Recognition of a peptidase E-like protein by a minibinder

An exposed strand poses two chemical problems for a partner: its backbone amides and carbonyls need hydrogen bonds, and the greasy side chains around it need a cover of matching shape. The peptidase E-like protein from Clostridiaceae presented several such strands, bordered by polar loops, to a 76-residue minibinder. The structures and all effects on binding described here were computed, not measured.

Target sequence: MVRNADVLWLAGGDTPTQFAYLESYGLIPCIREQKGVIIGMSAGSINMTKTAVCTLTCEHDELKIYEALGLVEFSVEPHFDKYNITKELLMISRKYPLHGICDDGAIICTNDSTSYIGDVFLIDRGHVTRV

Starting binder: SKKIYILISDPSAATEEGIVVAKRKDGEEPEIDERLARRLARALVRLVKRYRKEGRKPPQLSDFMEAIKEELEREE

Co-folded model of the target and the binder:
Amino acid sequence: MVRNADVLWLAGGDTPTQFAYLESYGLIPCIREQKGVIIGMSAGSINMTKTAVCTLTCEHDELKIYEALGLVEFSVEPHFDKYNITKELLMISRKYPLHGICDDGAIICTNDSTSYIGDVFLIDRGHVTRV
Amino acid sequence: SKKIYILISDPSAATEEGIVVAKRKDGEEPEIDERLARRLARALVRLVKRYRKEGRKPPQLSDFMEAIKEELEREE
């Protein structure tokens, strides 16, 4: 049997439900050990983080925070609208800094570096800066 | 061995959910570096932008996977 996943894709959907599936199927260690490229989209990008922050701004049913895959050390806010920064995001950022990923944005992490494409913002302690 | 993580937004409620594994048919591990990772990320973002500009529904998972496959097969 050949295991040769060049790309692992964590798609969208309900963020905490996706993570519960990963746990229930014992997939967490496999994903952490996966070589090649892991791509997270929306819910998938949140679950790739060390601290998953599921916000009402990002249209979750409730604010929920939990320890997730830990592939990257930072937390993210996908669907970030740089023209409409909510009080929720500012308040959460006082405890959990967030990288706001706009629809034209991406974050790329390797062993050695973090880099950005398009519009990505750091939301930290109530301040928003473009990275 | 390098691990590469790409985090993106889905600009719409993509209808496909869950976990999808994409792999190359020839079974060889690709040489993956930061340059390829940037190409992949740009391709995904560009696909989203193109569909939006054309007034189309957002790309589906299959559209993203095709874009990834094309980049993995492209030289340089």

The binder's first strand, around residues 4 to 8, ran between target strands, pairing with Ile38 and Gly40 on one side and Ile107 and Cys109 on the other. Its second strand paired with target Val7 and Trp9. Its first helix lay over target Ile108 and Asp104, and its second covered Trp9. Each variant carried one or more swaps in the binder and was compared with the reference, the best design up to that point.

Ser9Lys + Lys23Gln was predicted to diminish binding, and no reliable pose emerged. Ser9, in the loop after the first strand, had hydrogen-bonded to the backbone of target His79 and Ile101, whereas Lys23 had only grazed the target. A long lysine may not fit where a short hydroxyl did, though neither swap was tested alone.

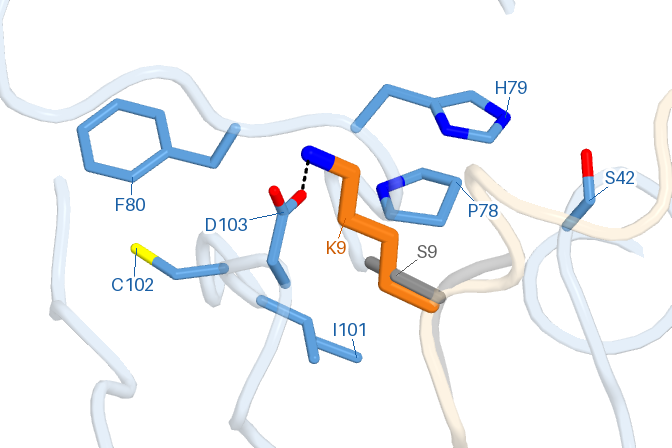
Ser9Lys near target His79 and Ile101, with the old side chain gray, the new one orange and target residues blue. The close-ups each come from a single predicted structure, whose polar contacts are dashed; the discussion ignores those that don't recur across predictions.

Glu17Gly left predicted affinity about the same. This loop position traded packing on target Gly12 and Gly13 for a backbone hydrogen bond to Gly12, so the glutamate side chain appeared dispensable.

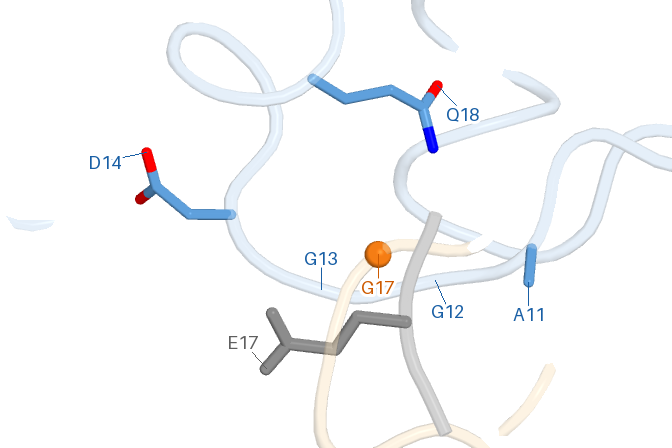
Glu17Gly beside target Gly12 and Gly13.

Arg38Phe also made little difference to predicted binding. On the first helix, both side chains rested on target Ile108, and the ring reached Ser115 as well. Nonpolar contact from either an arginine stem or a ring seemed sufficient.

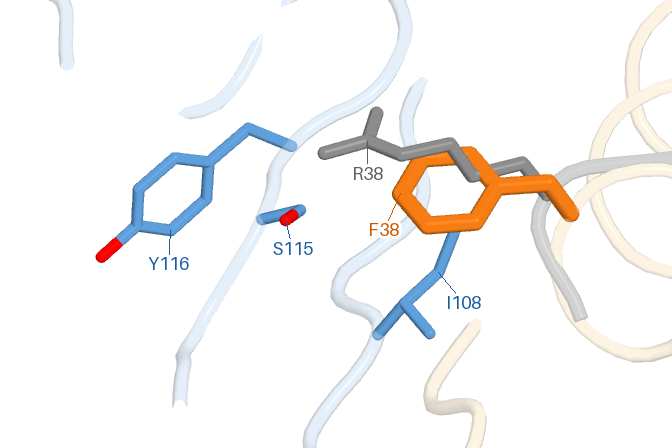
Arg38Phe with target Ile108 and Ser115.

With Tyr5Arg + Glu34Asp + Ala37Thr, predicted affinity decreased and the pose became uncertain. Tyr5 had filled a hydrophobic patch of target Ile38, Met48, Leu71, Val72 and Cys109, an awkward place for a charge. On the first helix, Glu34 had hydrogen-bonded to target Ser113 and Ala37 had brushed Ile108, so those swaps may also have contributed.

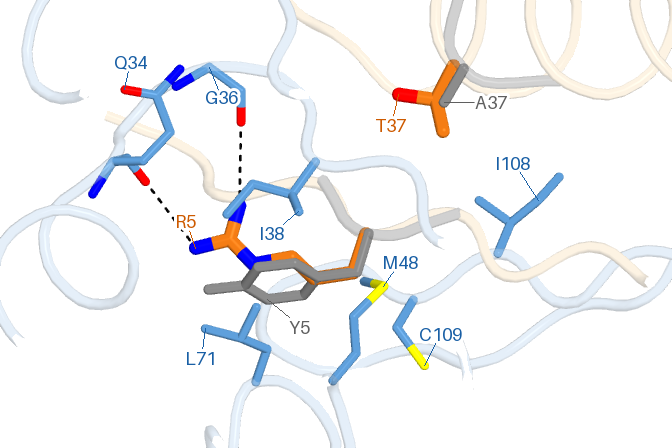
Tyr5Arg and Ala37Thr with target Ile38, Met48, Leu71 and Ile108.

Ile8Trp + Arg24Ala was predicted to diminish binding. Tryptophan preserved the strand's backbone bonds but lost contact with target Ala106, and binder Phe64 came off target Met41, suggesting crowding. In the loop, Ala24 kept the backbone bond to target Asp6 but gave up arginine's packing there. Either change could have been responsible.

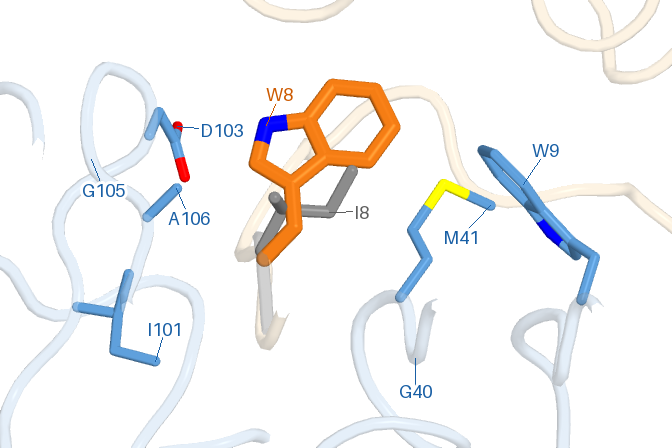
Ile8Trp among target Trp9, Met41 and Ala106.

Arg24Pro on its own decreased predicted affinity. The backbone bond and packing with target Asp6 disappeared, as did the bond from binder Ala22 to that residue. Proline lacks an amide hydrogen and restricts the backbone, which plausibly unsettled the end of the second strand.

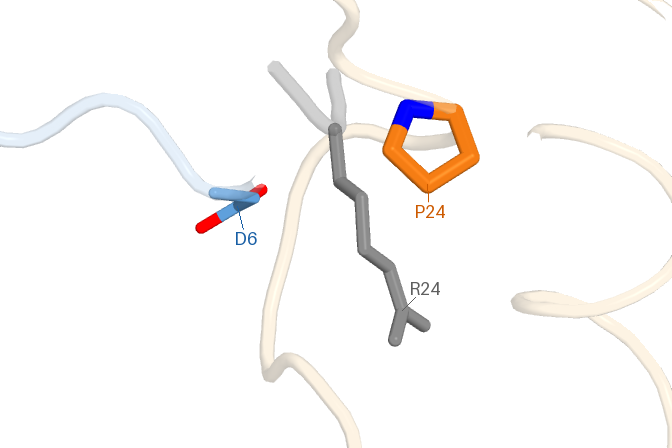
Arg24Pro next to target Asp6.

Ile6Trp caused a large decrease in predicted affinity and left no dependable pose. Ile6 had packed on target Val37 and Ile39 while its backbone paired with Ile38 and Gly40. An indole was probably too bulky for the middle of this strand.

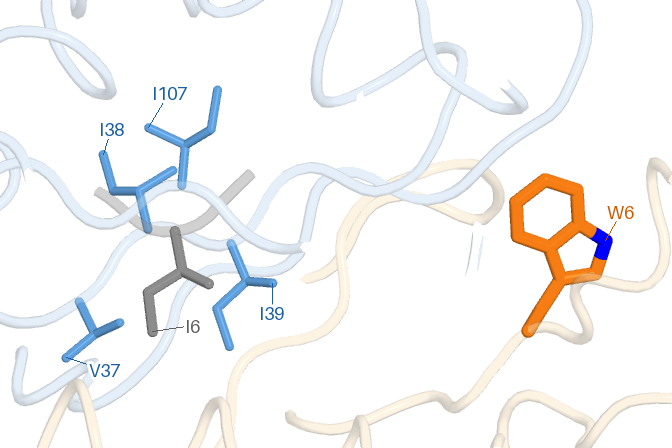
Ile6Trp laid onto the reference pose, near target Val37 and Ile39.

Leu7Glu + Ile19Thr was predicted to diminish binding sharply, again without a trustworthy pose. Leu7 had sat against target Ser45, Met48, Val72 and Phe74, and Ile19, on the second strand, against Leu8, Leu10 and Leu22. Both swaps put polar groups into largely nonpolar surroundings, where shedding water would likely go unrewarded.

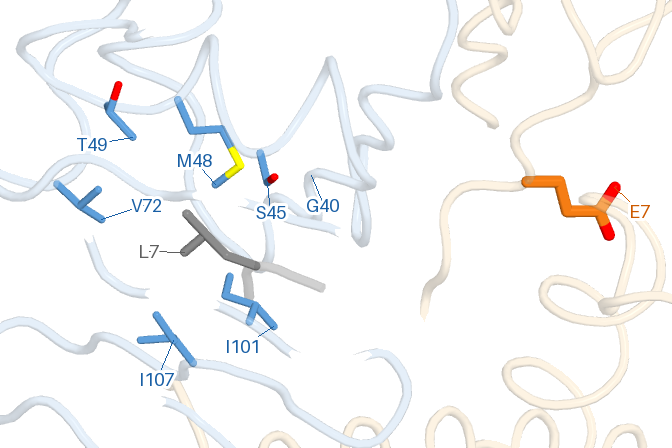
Leu7Glu laid onto the reference pose, near target Ser45, Met48 and Val72.

Leu7Phe + Ile8Ala + Leu61Val had no clear effect on predicted affinity. Phe7 retained leucine's partners and added packing on target Ile107. Ala8 kept its backbone bonds and touched target Met41 but lost Trp9 and Ala106, while Val61, on the second helix, also let go of Trp9. Gains and losses may have cancelled.

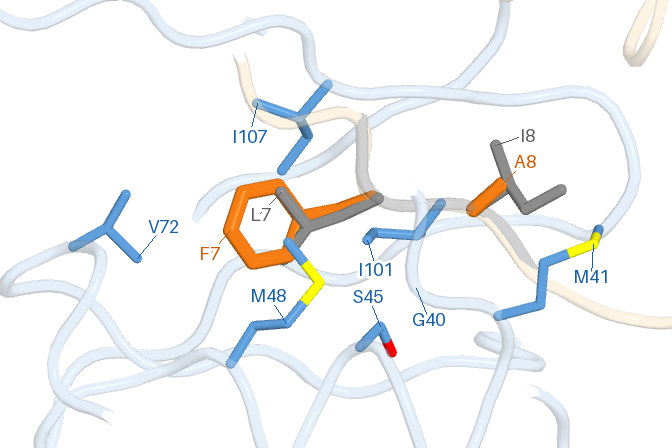
Leu7Phe and Ile8Ala with target Met41, Met48, Val72 and Ile107.

Lys49Arg was predicted to boost binding greatly and became the reference. Lysine on the first helix had merely packed against target Asp104, whereas arginine also formed a salt bridge. Its longer reach and flat guanidinium, able to donate several hydrogen bonds, probably suited the carboxylate better. Binder Val45 also gained contact with target Gly105, and the Ile8 backbone bonded to Ser45.

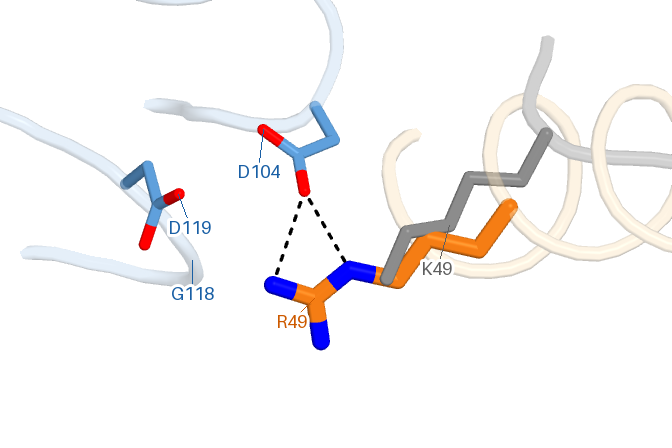
Lys49Arg facing target Asp104.

Predicted affinity held steady with Ile4Tyr. Near the start of the first strand, tyrosine kept the backbone bond to target Ile38, lost the one to Gly36, and packed on Thr110 instead of Val37. This position apparently had room for a ring.

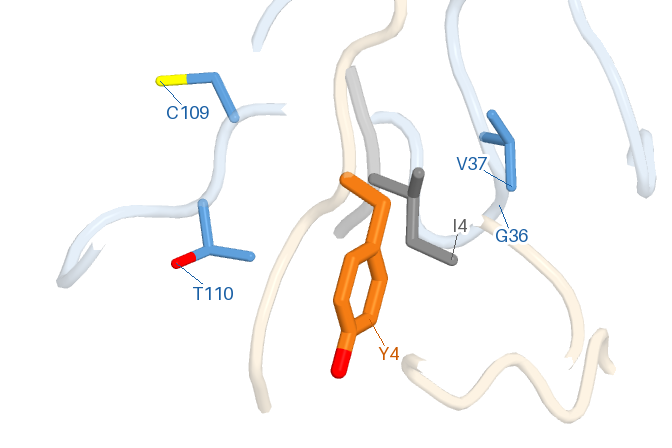
Ile4Tyr among target Gly36, Val37 and Thr110.

Tyr5Arg + Ser12Ala + Met65Phe decreased predicted affinity. Here Arg5 lay along most of the hydrophobic patch and hydrogen-bonded to the backbone of target Gln34 and Gly36, but no longer packed on Cys109. Loop position 12 made no lasting contact either way, and Phe65 lost methionine's hold on target Trp9. Both variants containing Arg5 thus fared poorly, although neither isolated it.

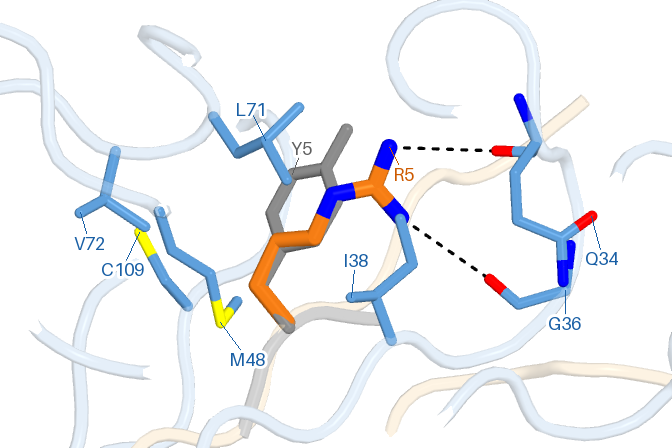
Tyr5Arg with target Gln34, Gly36, Ile38 and Met48.

Ser1Val + Lys3Phe + Ile6Gln was predicted to diminish binding severely. The pose shifted, and Gln6 lost the backbone pairing with target Ile38 and Gly40 and the packing on Ile39. Hydrogen bonds from positions 1 and 3 to target Asn111 and Arg32 vanished, and binder Tyr5 left Ile38 and Met48. A polar amide in isoleucine's place was a plausible cause, though not a separable one.

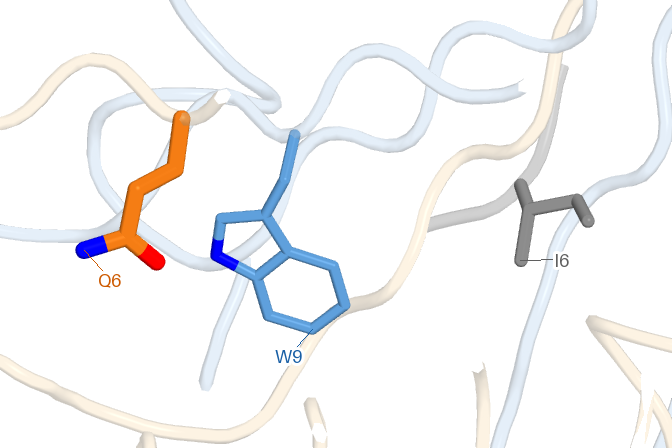
Ile6Gln near target Trp9, with the old binder laid onto the new pose.

Ile8Val + Val21Ala increased predicted affinity, and both swaps were carried forward. Val8 kept isoleucine's backbone bonds and its packing on target Met41 and Ala106, while position 21, on the second strand, touched the target only lightly before and after. Smaller side chains may have eased the fit, but the contacts did not explain the gain.

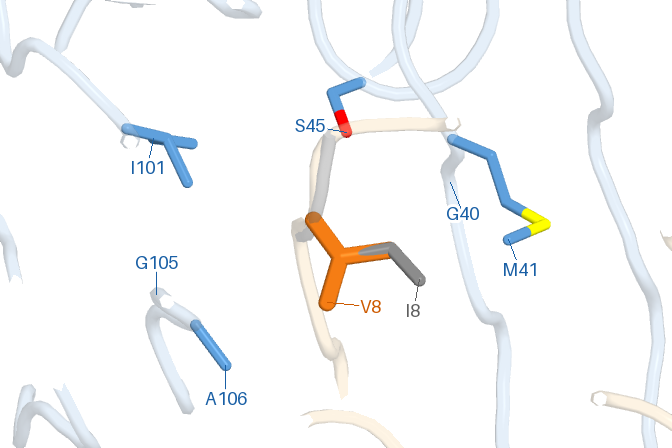
Ile8Val with target Gly40, Met41, Ser45 and Ala106.

Lys3Arg + Thr15Ala + Val20Tyr was predicted to boost binding and became the next reference. Arg3 lost lysine's hydrogen bond to target Arg32, and loop residue Ala15, like threonine, only skimmed the target. Tyr20 kept valine's backbone bond and packing with target Trp9 and extended to Ala11. Binder Glu16 also gained a backbone bond to target Gly12. Broader cover by the ring or a better seated loop could have helped, but no single swap could be credited.

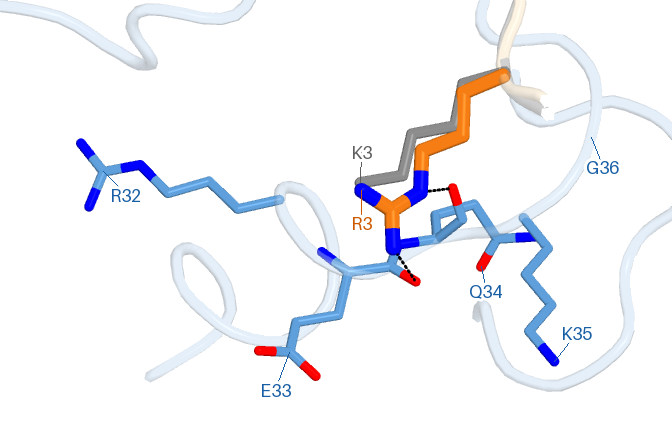
Lys3Arg beside target residues Arg32 to Gly36.

Lys2Ser left predicted binding essentially unchanged. Both side chains made only glancing contact near target Gly36, so there was presumably little to gain or lose.

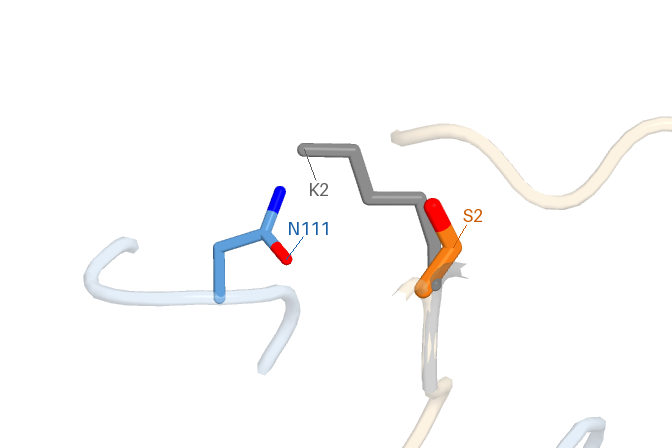
Lys2Ser near target Asn111.

With Ile6Trp + Val48Asn, predicted affinity decreased steeply and no credible pose remained. Val48, on the first helix, had packed on target Asp104. Tryptophan at position 6 had already been highly unfavorable alone, so the cost of the asparagine could not be judged.

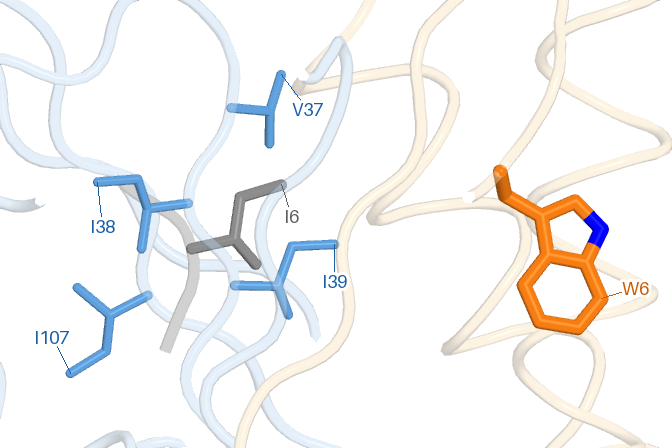
Ile6Trp laid onto the reference pose, beside target Val37, Ile38 and Ile39.

The best design overall combined Lys3Arg + Ile8Val + Thr15Ala + Val20Tyr + Val21Ala + Lys49Arg. Its interface was modelled with confidence, and its predicted affinity was far above that of the start.

Final binder: SKRIYILVSDPSAAAEEGIYAAKRKDGEEPEIDERLARRLARALVRLVRRYRKEGRKPPQLSDFMEAIKEELEREE

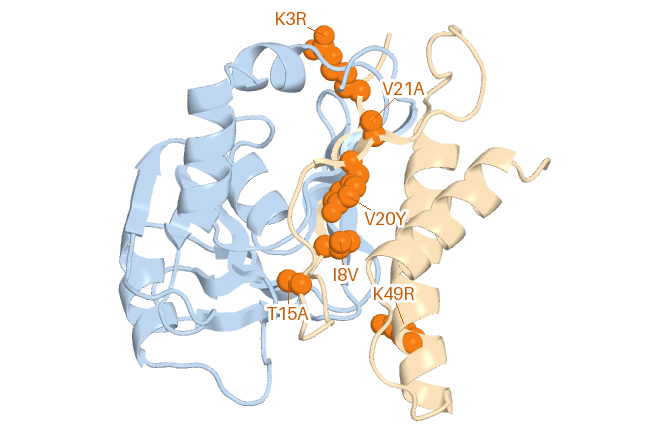
The final complex, with the target pale blue, the binder pale orange and side chains that differ from the start as orange spheres.

For this target, the predictions favored a first strand with intact backbone pairing and well-sized nonpolar side chains: tyrosine at binder position 5, isoleucine at 6, leucine or perhaps phenylalanine at 7, and a compact residue such as valine at 8. They also favored keeping Ser9, a hydrophobic residue at 19, and cover for target Trp9 from Tyr20 and the second helix, although the evidence for these came from combined swaps. The clearest single gain was arginine at 49, which in the final model joined binder Arg52 in salt bridges to target Asp104.

Binder positions 2, 4, 17 and 38 tolerated the swaps tried. The predictions argued most directly against tryptophan at 6 and proline at 24 and, less conclusively, against great bulk at 8, lysine at 9, and charged or polar replacements at 5, 6, 7 and 19.